# Mutating a minibinder against ribonuclease VapC

The starting design was a helical minibinder of 85 residues, modelled with its first and fourth helices lying against the bacterial ribonuclease VapC. Nothing was measured in a laboratory: every structure and outcome was computed.

Target sequence: MILLDSSAWIEYFTKGPLSKEITHTIKSEEDILVPTIVIFEVYRKIKQLVSAEEGLIATAFLSSFDSIELTREIALSAADLSSEHHLGMADSFILATAQHHNALLITLDHDFIKIPGVKVLKRK

Starting design: QDLLDIFLPILRTFEKRYKAAGEEVEQAIDDGATLEELEEIIRKSGPPPDFAQAIIILFKRLLEAADGGDGKALKKLKKAAKKKQ

Co-folded model of the target and the binder:
């Protein structure tokens, strides 16, 4: 069970240097979780970078995976993780969601490098 | 732009989650429906508005790639979607 954050999804959609590794991960794993906040970030970024049409297509593709909504329990956990790890709101919700579901968080964001249960992909 | 890698999973999701709408669209394609006729079916038939709009965009792009919007081209792409699973 894995959870990709928006940085990993953007890399996938834009065919960045790590997109081949991300494609392999997606194809080898049956349980991929997509938090609603990741849908928000992907839509906003693709719309900004390309167009509203491409944003809708990207988020429609995300609909093929398990959508995870924010709950009161996850929100309280996210608040604690935000303080503990000095994370912004979105990153803390994403981390809390991954931990609640025992999912491996896949990200390109180096701010997660010291956090257990997170795989940080490197561009080298 | 990865037509098969991105568009086919979206179309398969449409067919699985909105089976009645997918069957109506497939019949309309077989009957030679215009994009406007397909659009009406998709918007009426159950998908949330954002997903419906994405499906309509995909059909528009598939028709443009098929040079003149021949229903046979859409039928061939539907067969490919079924095979790719």
């Amino acid at each position: 069970m894995i959870l990709l954050d928006s940085s990993a999804w953007i890399e996938y959609f834009t065919k960045g240097p790590l997109s081949k590794e991300i494609t392999h991960t997606i194809k080898s794993e049956e349980d991929i979780l997509v938090p609603t906040i990741v849908i928000f970030e992907v839509y906003r970024k693709i719309k900004q970078l390309v167009s509203a049409e491409e944003g809708l297509i990207a988020t429609a593709f995300l609909s093929s995976f398990d959508s995870i909504e924010l709950t009161r329990e996850i929100a309280l956990s996210a608040a604690d993780l935000s303080s503990e790890h000095h994370l912004g709101m979105a990153d803390s919700f994403i981390l809390a969601t991954a931990q609640h579901h025992n999912a491996l968080l896949i990200t390109l964001d180096h701010d997660f490098i010291k956090i257990p249960g997170v795989k940080v992909l490197k561009r080298k | 732009q990865d037509l098969l890698d991105i568009f086919l999973p979206i179309l398969r999701t449409f067919e699985k989650r909105y089976k009645a709408a997918g069957e109506e669209v497939e019949q309309a394609i077989d009957d030679g429906a215009t994009l406007e006729e397909l659009e009406e079916i998709i918007r009426k038939s159950g998908p949330p508005p954002d997903f419906a709009q994405a499906i309509i965009i995909l059909f528009k792009r598939l028709l443009e790639a098929a040079d003149g919007g021949d229903g046979k081209a859409l039928k061939k792409l539907k067969k490919a979607a079924k095979k790719k699973q």

From binder helix 1, I6, F7, P9 and I10 covered a hydrophobic patch formed by target Y12, F13, I57, A60 and F61. From helix 4, binder F51, Q53, A54, I57 and L58 packed around target L56, I57 and A60. Polar contacts completed the interface: binder D2 paired with target K15, binder R61 paired with target E53 and E54, and binder R17 hydrogen-bonded to the backbone of target S63.

## I10L

With I10L in place, the starting design was predicted to remain by far the better binder. In helix 1, isoleucine had touched target I57, A60 and F61. Leucine kept A60 and F61, while binder I6 lost target Y12. Leucine branches farther from the backbone than isoleucine, so its shape may have disturbed the seating of the helix.

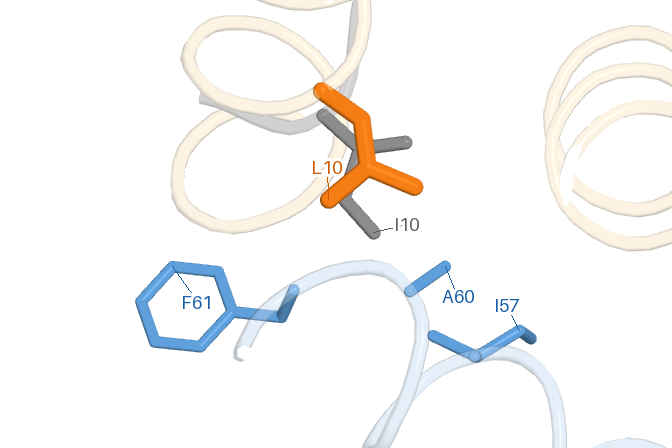
I10L beside target I57, A60 and F61, with the old side chain in gray, the new one in orange and target residues in blue. Throughout, dashed lines are the polar contacts of just the one model drawn; the text goes by what most predictions agree on, which may be fewer bonds.

## F7K/A54V/L58W

F7K/A54V/L58W was a probable severe impairment to binding, as modelled. Binder F7 and L58 had rested on target I57, and binder A54 on target L56, but the variant could not be placed reliably. A charge on a hydrophobic patch and added bulk in helix 4 are both plausible causes, though they cannot be separated here.

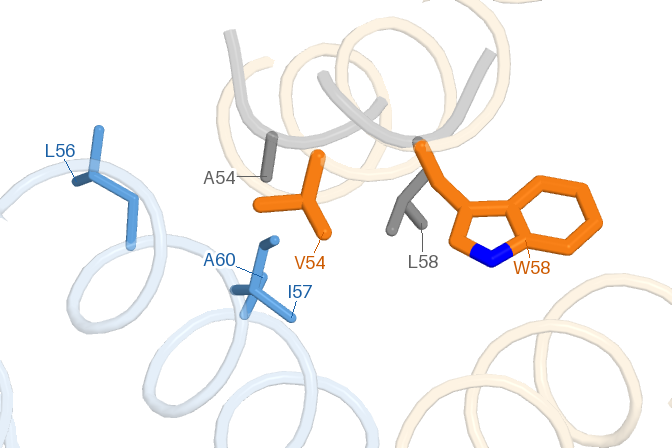
A54V and L58W with target L56, I57 and A60.

## D2M

For the binder carrying D2M, predicted association was on par with the starting design. Methionine removed the salt bridge from the binder's N-terminal loop to target K15 and found no lasting partner. That ion pair apparently contributed little, as is common where water competes for the charges. The mutation was not kept.

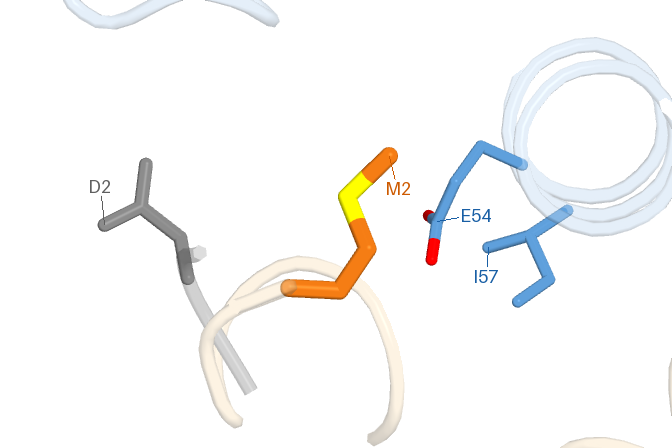
D2M near target E54 and I57, with the old binder laid onto the new pose.

## A21S

A21S is best viewed as neutral for predicted binding, and it was not carried forward. Neither residue at this helix 2 position made steady contact with the target. Elsewhere, binder I10 lost target I57 and binder F51 lost target S63, suggesting that those particular contacts were dispensable.

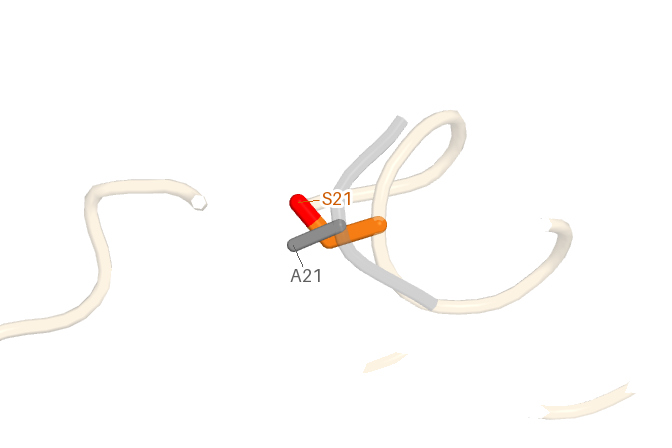
A21S, with no target residue close enough to be drawn.

## D50E/A54L/R61K

The computed effect of D50E/A54L/R61K on binding was strongly unfavorable relative to the start. In helix 4, D50 had grazed target L56, A54 had packed against it, and R61 had bridged target E53 and E54. No dependable pose emerged for the variant. Leucine may have crowded the space that alanine occupied, while lysine retains arginine's charge but lacks its broad hydrogen-bonding group.

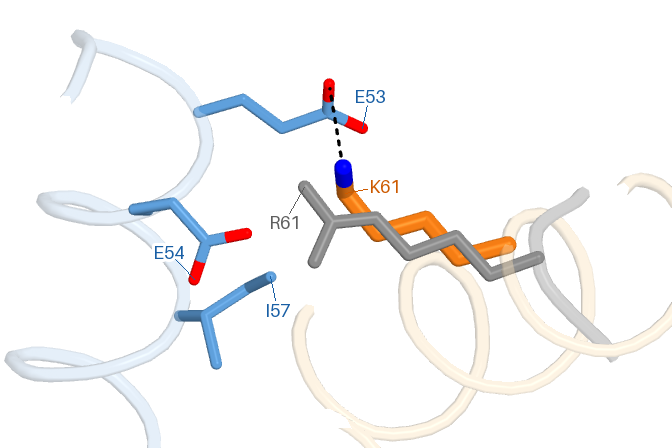
R61K with target E53, E54 and I57.

## D2Q

With D2Q, the variant was expected to match the starting design as a binder. Neutral glutamine gave up the salt bridge to target K15 and formed no persistent contact, again implying that the loop's charge mattered little. The starting design was retained.

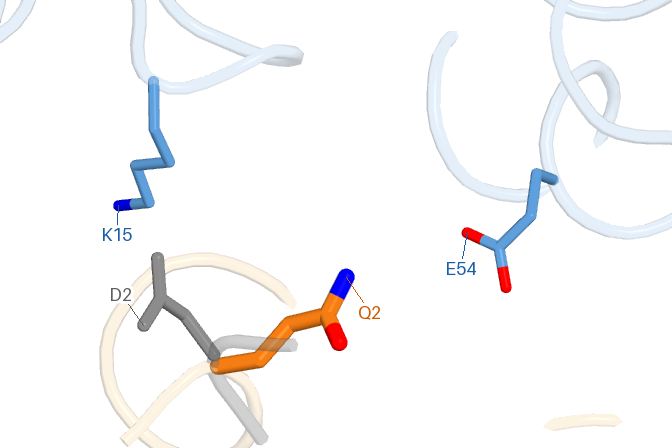
D2Q with target K15 and E54.

## I10V

I10V was a probable wash for predicted binding and was not adopted. Like leucine, valine held target A60 and F61 but lost target I57, so that loss alone cannot explain the leucine result. Binder F51 also lost target S63, but binder I6 kept target Y12. Valine shares isoleucine's branch at the beta carbon, which may be the shape this site prefers.

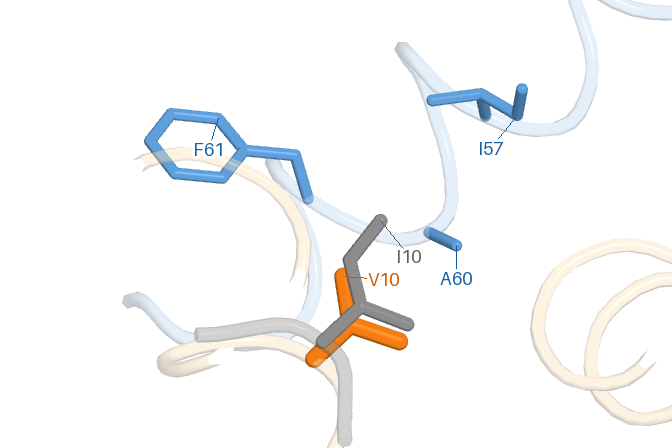
I10V with target I57, A60 and F61.

## I10S/F51Y/I57V

For the binder carrying I10S/F51Y/I57V, modelled association was heavily disfavored relative to the start. Binder I10 and F51 had both packed against target A60, and binder I57 against target E53 and I57. The variant's placement was uncertain. Serine and valine remove hydrophobic surface and tyrosine adds a hydroxyl, so any of them could have weakened the packing.

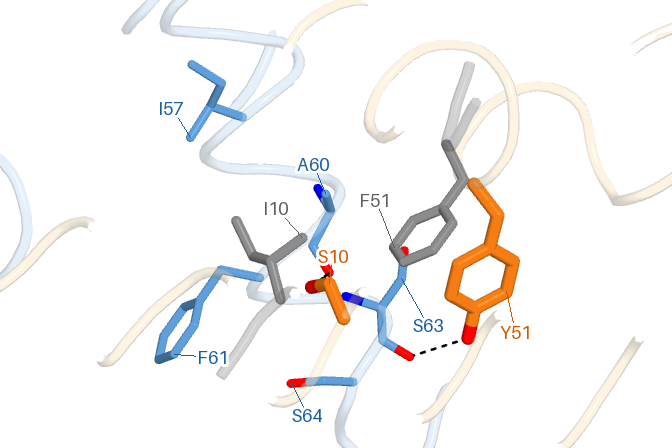
I10S and F51Y with target I57, A60, F61, S63 and S64.

## D2N

D2N can be regarded as a neutral mutation for predicted binding. Asparagine resembles aspartate in size but has no charge, and the salt bridge to target K15 dwindled to a glancing touch. This agreed with the methionine and glutamine results, and the starting design remained the best so far.

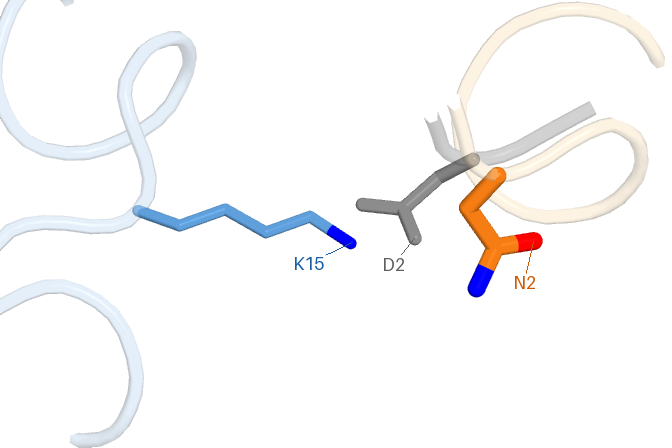
D2N with target K15.

## F51M/A54P/R61N

The predicted effect of F51M/A54P/R61N on binding was very unfavorable. These helix 4 positions had supplied packing against target A60, S63 and L56 and salt bridges to target E53 and E54. The variant had no trustworthy pose. Loss of the aromatic ring, distortion of the helix by proline and removal of the positive charge could each have contributed.

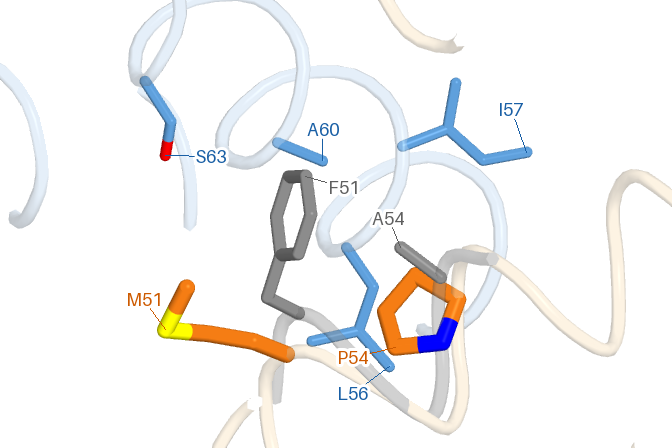
F51M and A54P with target L56, I57, A60 and S63, the variant laid onto the earlier design's pose.

## L58M

With L58M, the variant was predicted to outperform the starting design as a binder. Leucine in helix 4 had leaned on target I57, whereas methionine had no consistent target contact. Binder I10 also lost target I57, and binder F51 lost target S63. These contacts do not explain the gain, although flexible methionine might have let the helices settle more comfortably. L58M was carried forward as the best design so far.

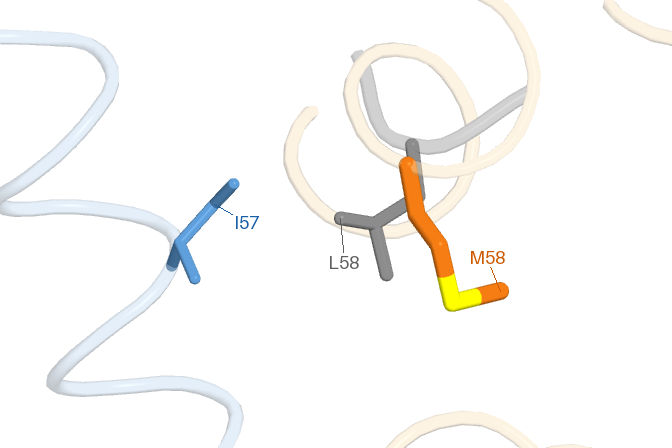
L58M with target I57.

## D2E/Q53S/A54S

D2E/Q53S/A54S was a probable impairment to computed binding relative to the L58M design. Binder E2 lost the pairing with target K15 and lay near the like-charged target E54. In helix 4, S53 only brushed target L56, where glutamine had packed, while S54 kept its packing on L56 and added a hydrogen bond to that residue's backbone. Binder I57 also gained contact with target L56. Repulsion or thinner packing at position 53 may have outweighed these additions.

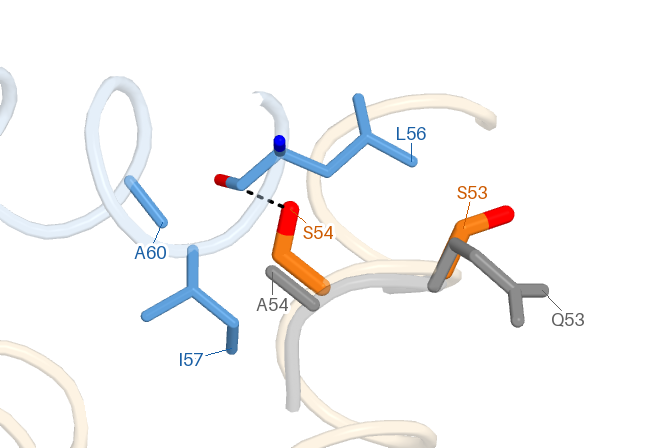
A54S and Q53S with target L56, I57 and A60.

## A54K

For the binder carrying A54K, predicted association was strongly disfavored relative to the L58M design. Alanine's methyl group had sat against target L56, and with lysine no reliable arrangement was found. Because this mutation stood alone, it identified position 54 as sensitive, probably because a long, charged side chain fits poorly against that hydrophobic surface.

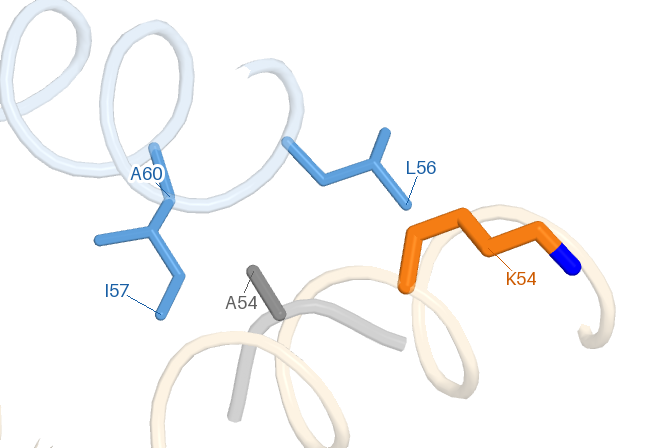
A54K with target L56, I57 and A60, the variant laid onto the earlier design's pose.

## P9K

P9K is best read as neutral for predicted binding against the L58M design. Proline in helix 1 had touched only target F61, whereas lysine also reached target S64 and F65, presumably using the hydrocarbon part of its side chain. Binder T13 gained a hydrogen bond to target S64, and binder D2 lost its salt bridge to target K15. The wider contact brought no clear net benefit, and this variant was set aside.

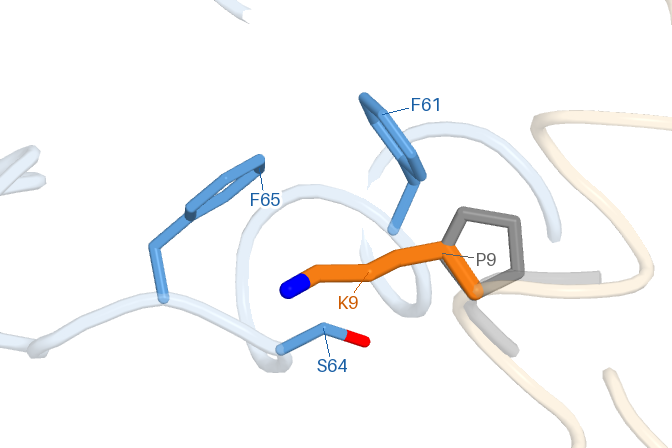
P9K with target F61, S64 and F65.

## P9M/R17N/I57M

The modelled effect of P9M/R17N/I57M on binding was sharply unfavorable compared with the L58M design. Binder P9 had met target F61, binder R17 the backbone of target S63, and binder I57 target E53 and I57. The variant could not be positioned with confidence. Asparagine may have been too short for the hydrogen bond, or either methionine may have upset the packing.

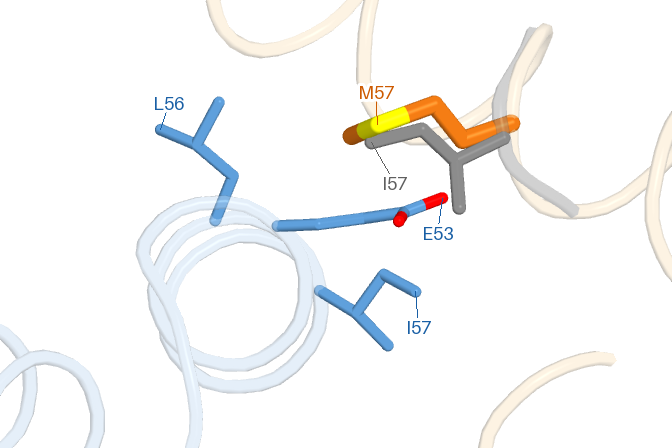
Binder I57M with target E53, L56 and I57.

## D5Y/I6R/F51Y

Against D5Y/I6R/F51Y, the L58M design was expected to remain much the better binder. Binder D5 had skimmed target Y12, K27 and F61, binder I6 had nestled among target Y12, F13 and F61, and binder F51 had touched target A60. No convincing pose resulted. Arginine in the aromatic cluster is a plausible cause, but either tyrosine could share the blame, and F51Y had also appeared in an earlier poor variant.

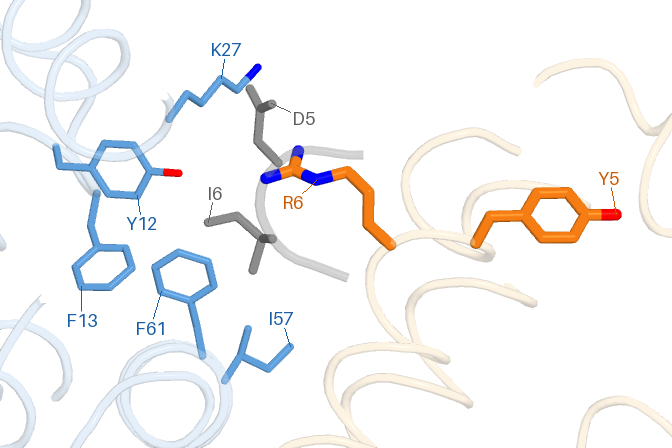
I6R and D5Y with target Y12, F13, K27, I57 and F61, the variant laid onto the earlier design's pose.

## P9K/E40R/I42V

P9K/E40R/I42V was a probable improvement in predicted binding over the L58M design. As before, binder K9 extended proline's contact with target F61 to S64 and F65, binder T13 hydrogen-bonded to target S64, and binder D2 lost target K15. Positions 40 and 42, in helix 3, had no steady target contact before or after. Since P9K alone had been neutral, one or both may have helped indirectly, but the contacts do not show how. All three mutations joined L58M in the best design so far.

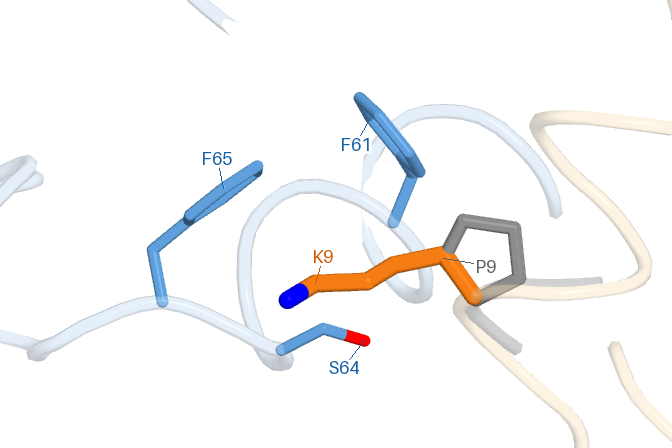
P9K with target F61, S64 and F65.

## D2M/R61E/K75A

D2M/R61E/K75A amounted to a large downgrade in predicted binding from the best design so far. Binder positions 2, in the loop, and 75, in helix 5, had no stable target contact in either design. At binder position 61, salt bridges to target E53 and E54 gave way to a glutamate close to E54. Charge repulsion is the likeliest explanation, although R61E was not tested alone.

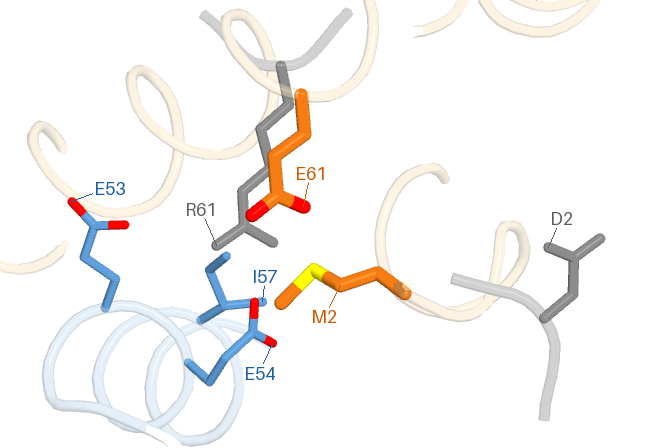
R61E and D2M with target E53, E54 and I57.

## The final design: P9K/E40R/I42V/L58M

The best design overall carried P9K/E40R/I42V/L58M. It was predicted to bind far better than the start, and its interface was modelled with confidence.

Final sequence: QDLLDIFLKILRTFEKRYKAAGEEVEQAIDDGATLEELERIVRKSGPPPDFAQAIIIMFKRLLEAADGGDGKALKKLKKAAKKKQ

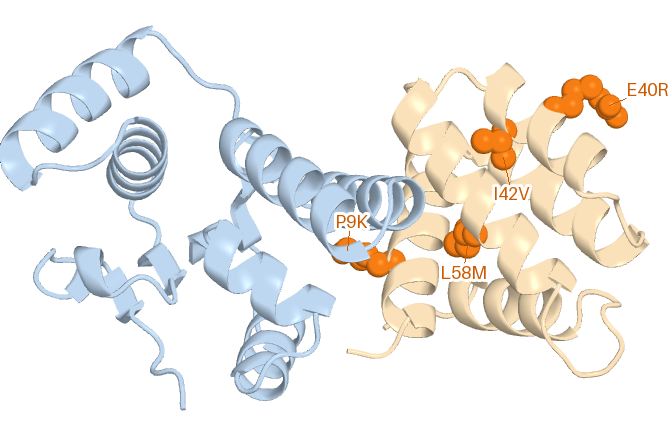
The final complex, with the target in pale blue, the binder in pale orange and side chains that differ from the start as orange spheres.

## What this target wants from a binder

The predictions favor closely fitted hydrophobic packing from binder helices 1 and 4. In helix 1, that means I6 against target Y12, F13 and F61, F7 against target I57, and a beta-branched isoleucine or valine at position 10 against target A60 and F61. In helix 4, it means F51 on target A60, Q53 and a small A54 on target L56, and I57 on target E53 and I57. Methionine was preferred to leucine at binder position 58, despite making no steady target contact.

Around this core, the predictions favor keeping binder R61 opposite target E53 and E54. The final design also paired binder D5 with target K27, laid binder K9 across target F61, S64 and F65, and hydrogen-bonded binder T13 and R17 to target S64 and S63, respectively. The salt bridge from binder D2 appeared dispensable.

The clearest things to avoid in the binder are leucine at position 10 and lysine at position 54, each tested alone. Variants with several mutations also argue, less directly, against charges at positions 6 and 7, serine at 10, tyrosine at 51, bulk or proline at 54, and replacing the arginine at 61, especially with an acidic residue.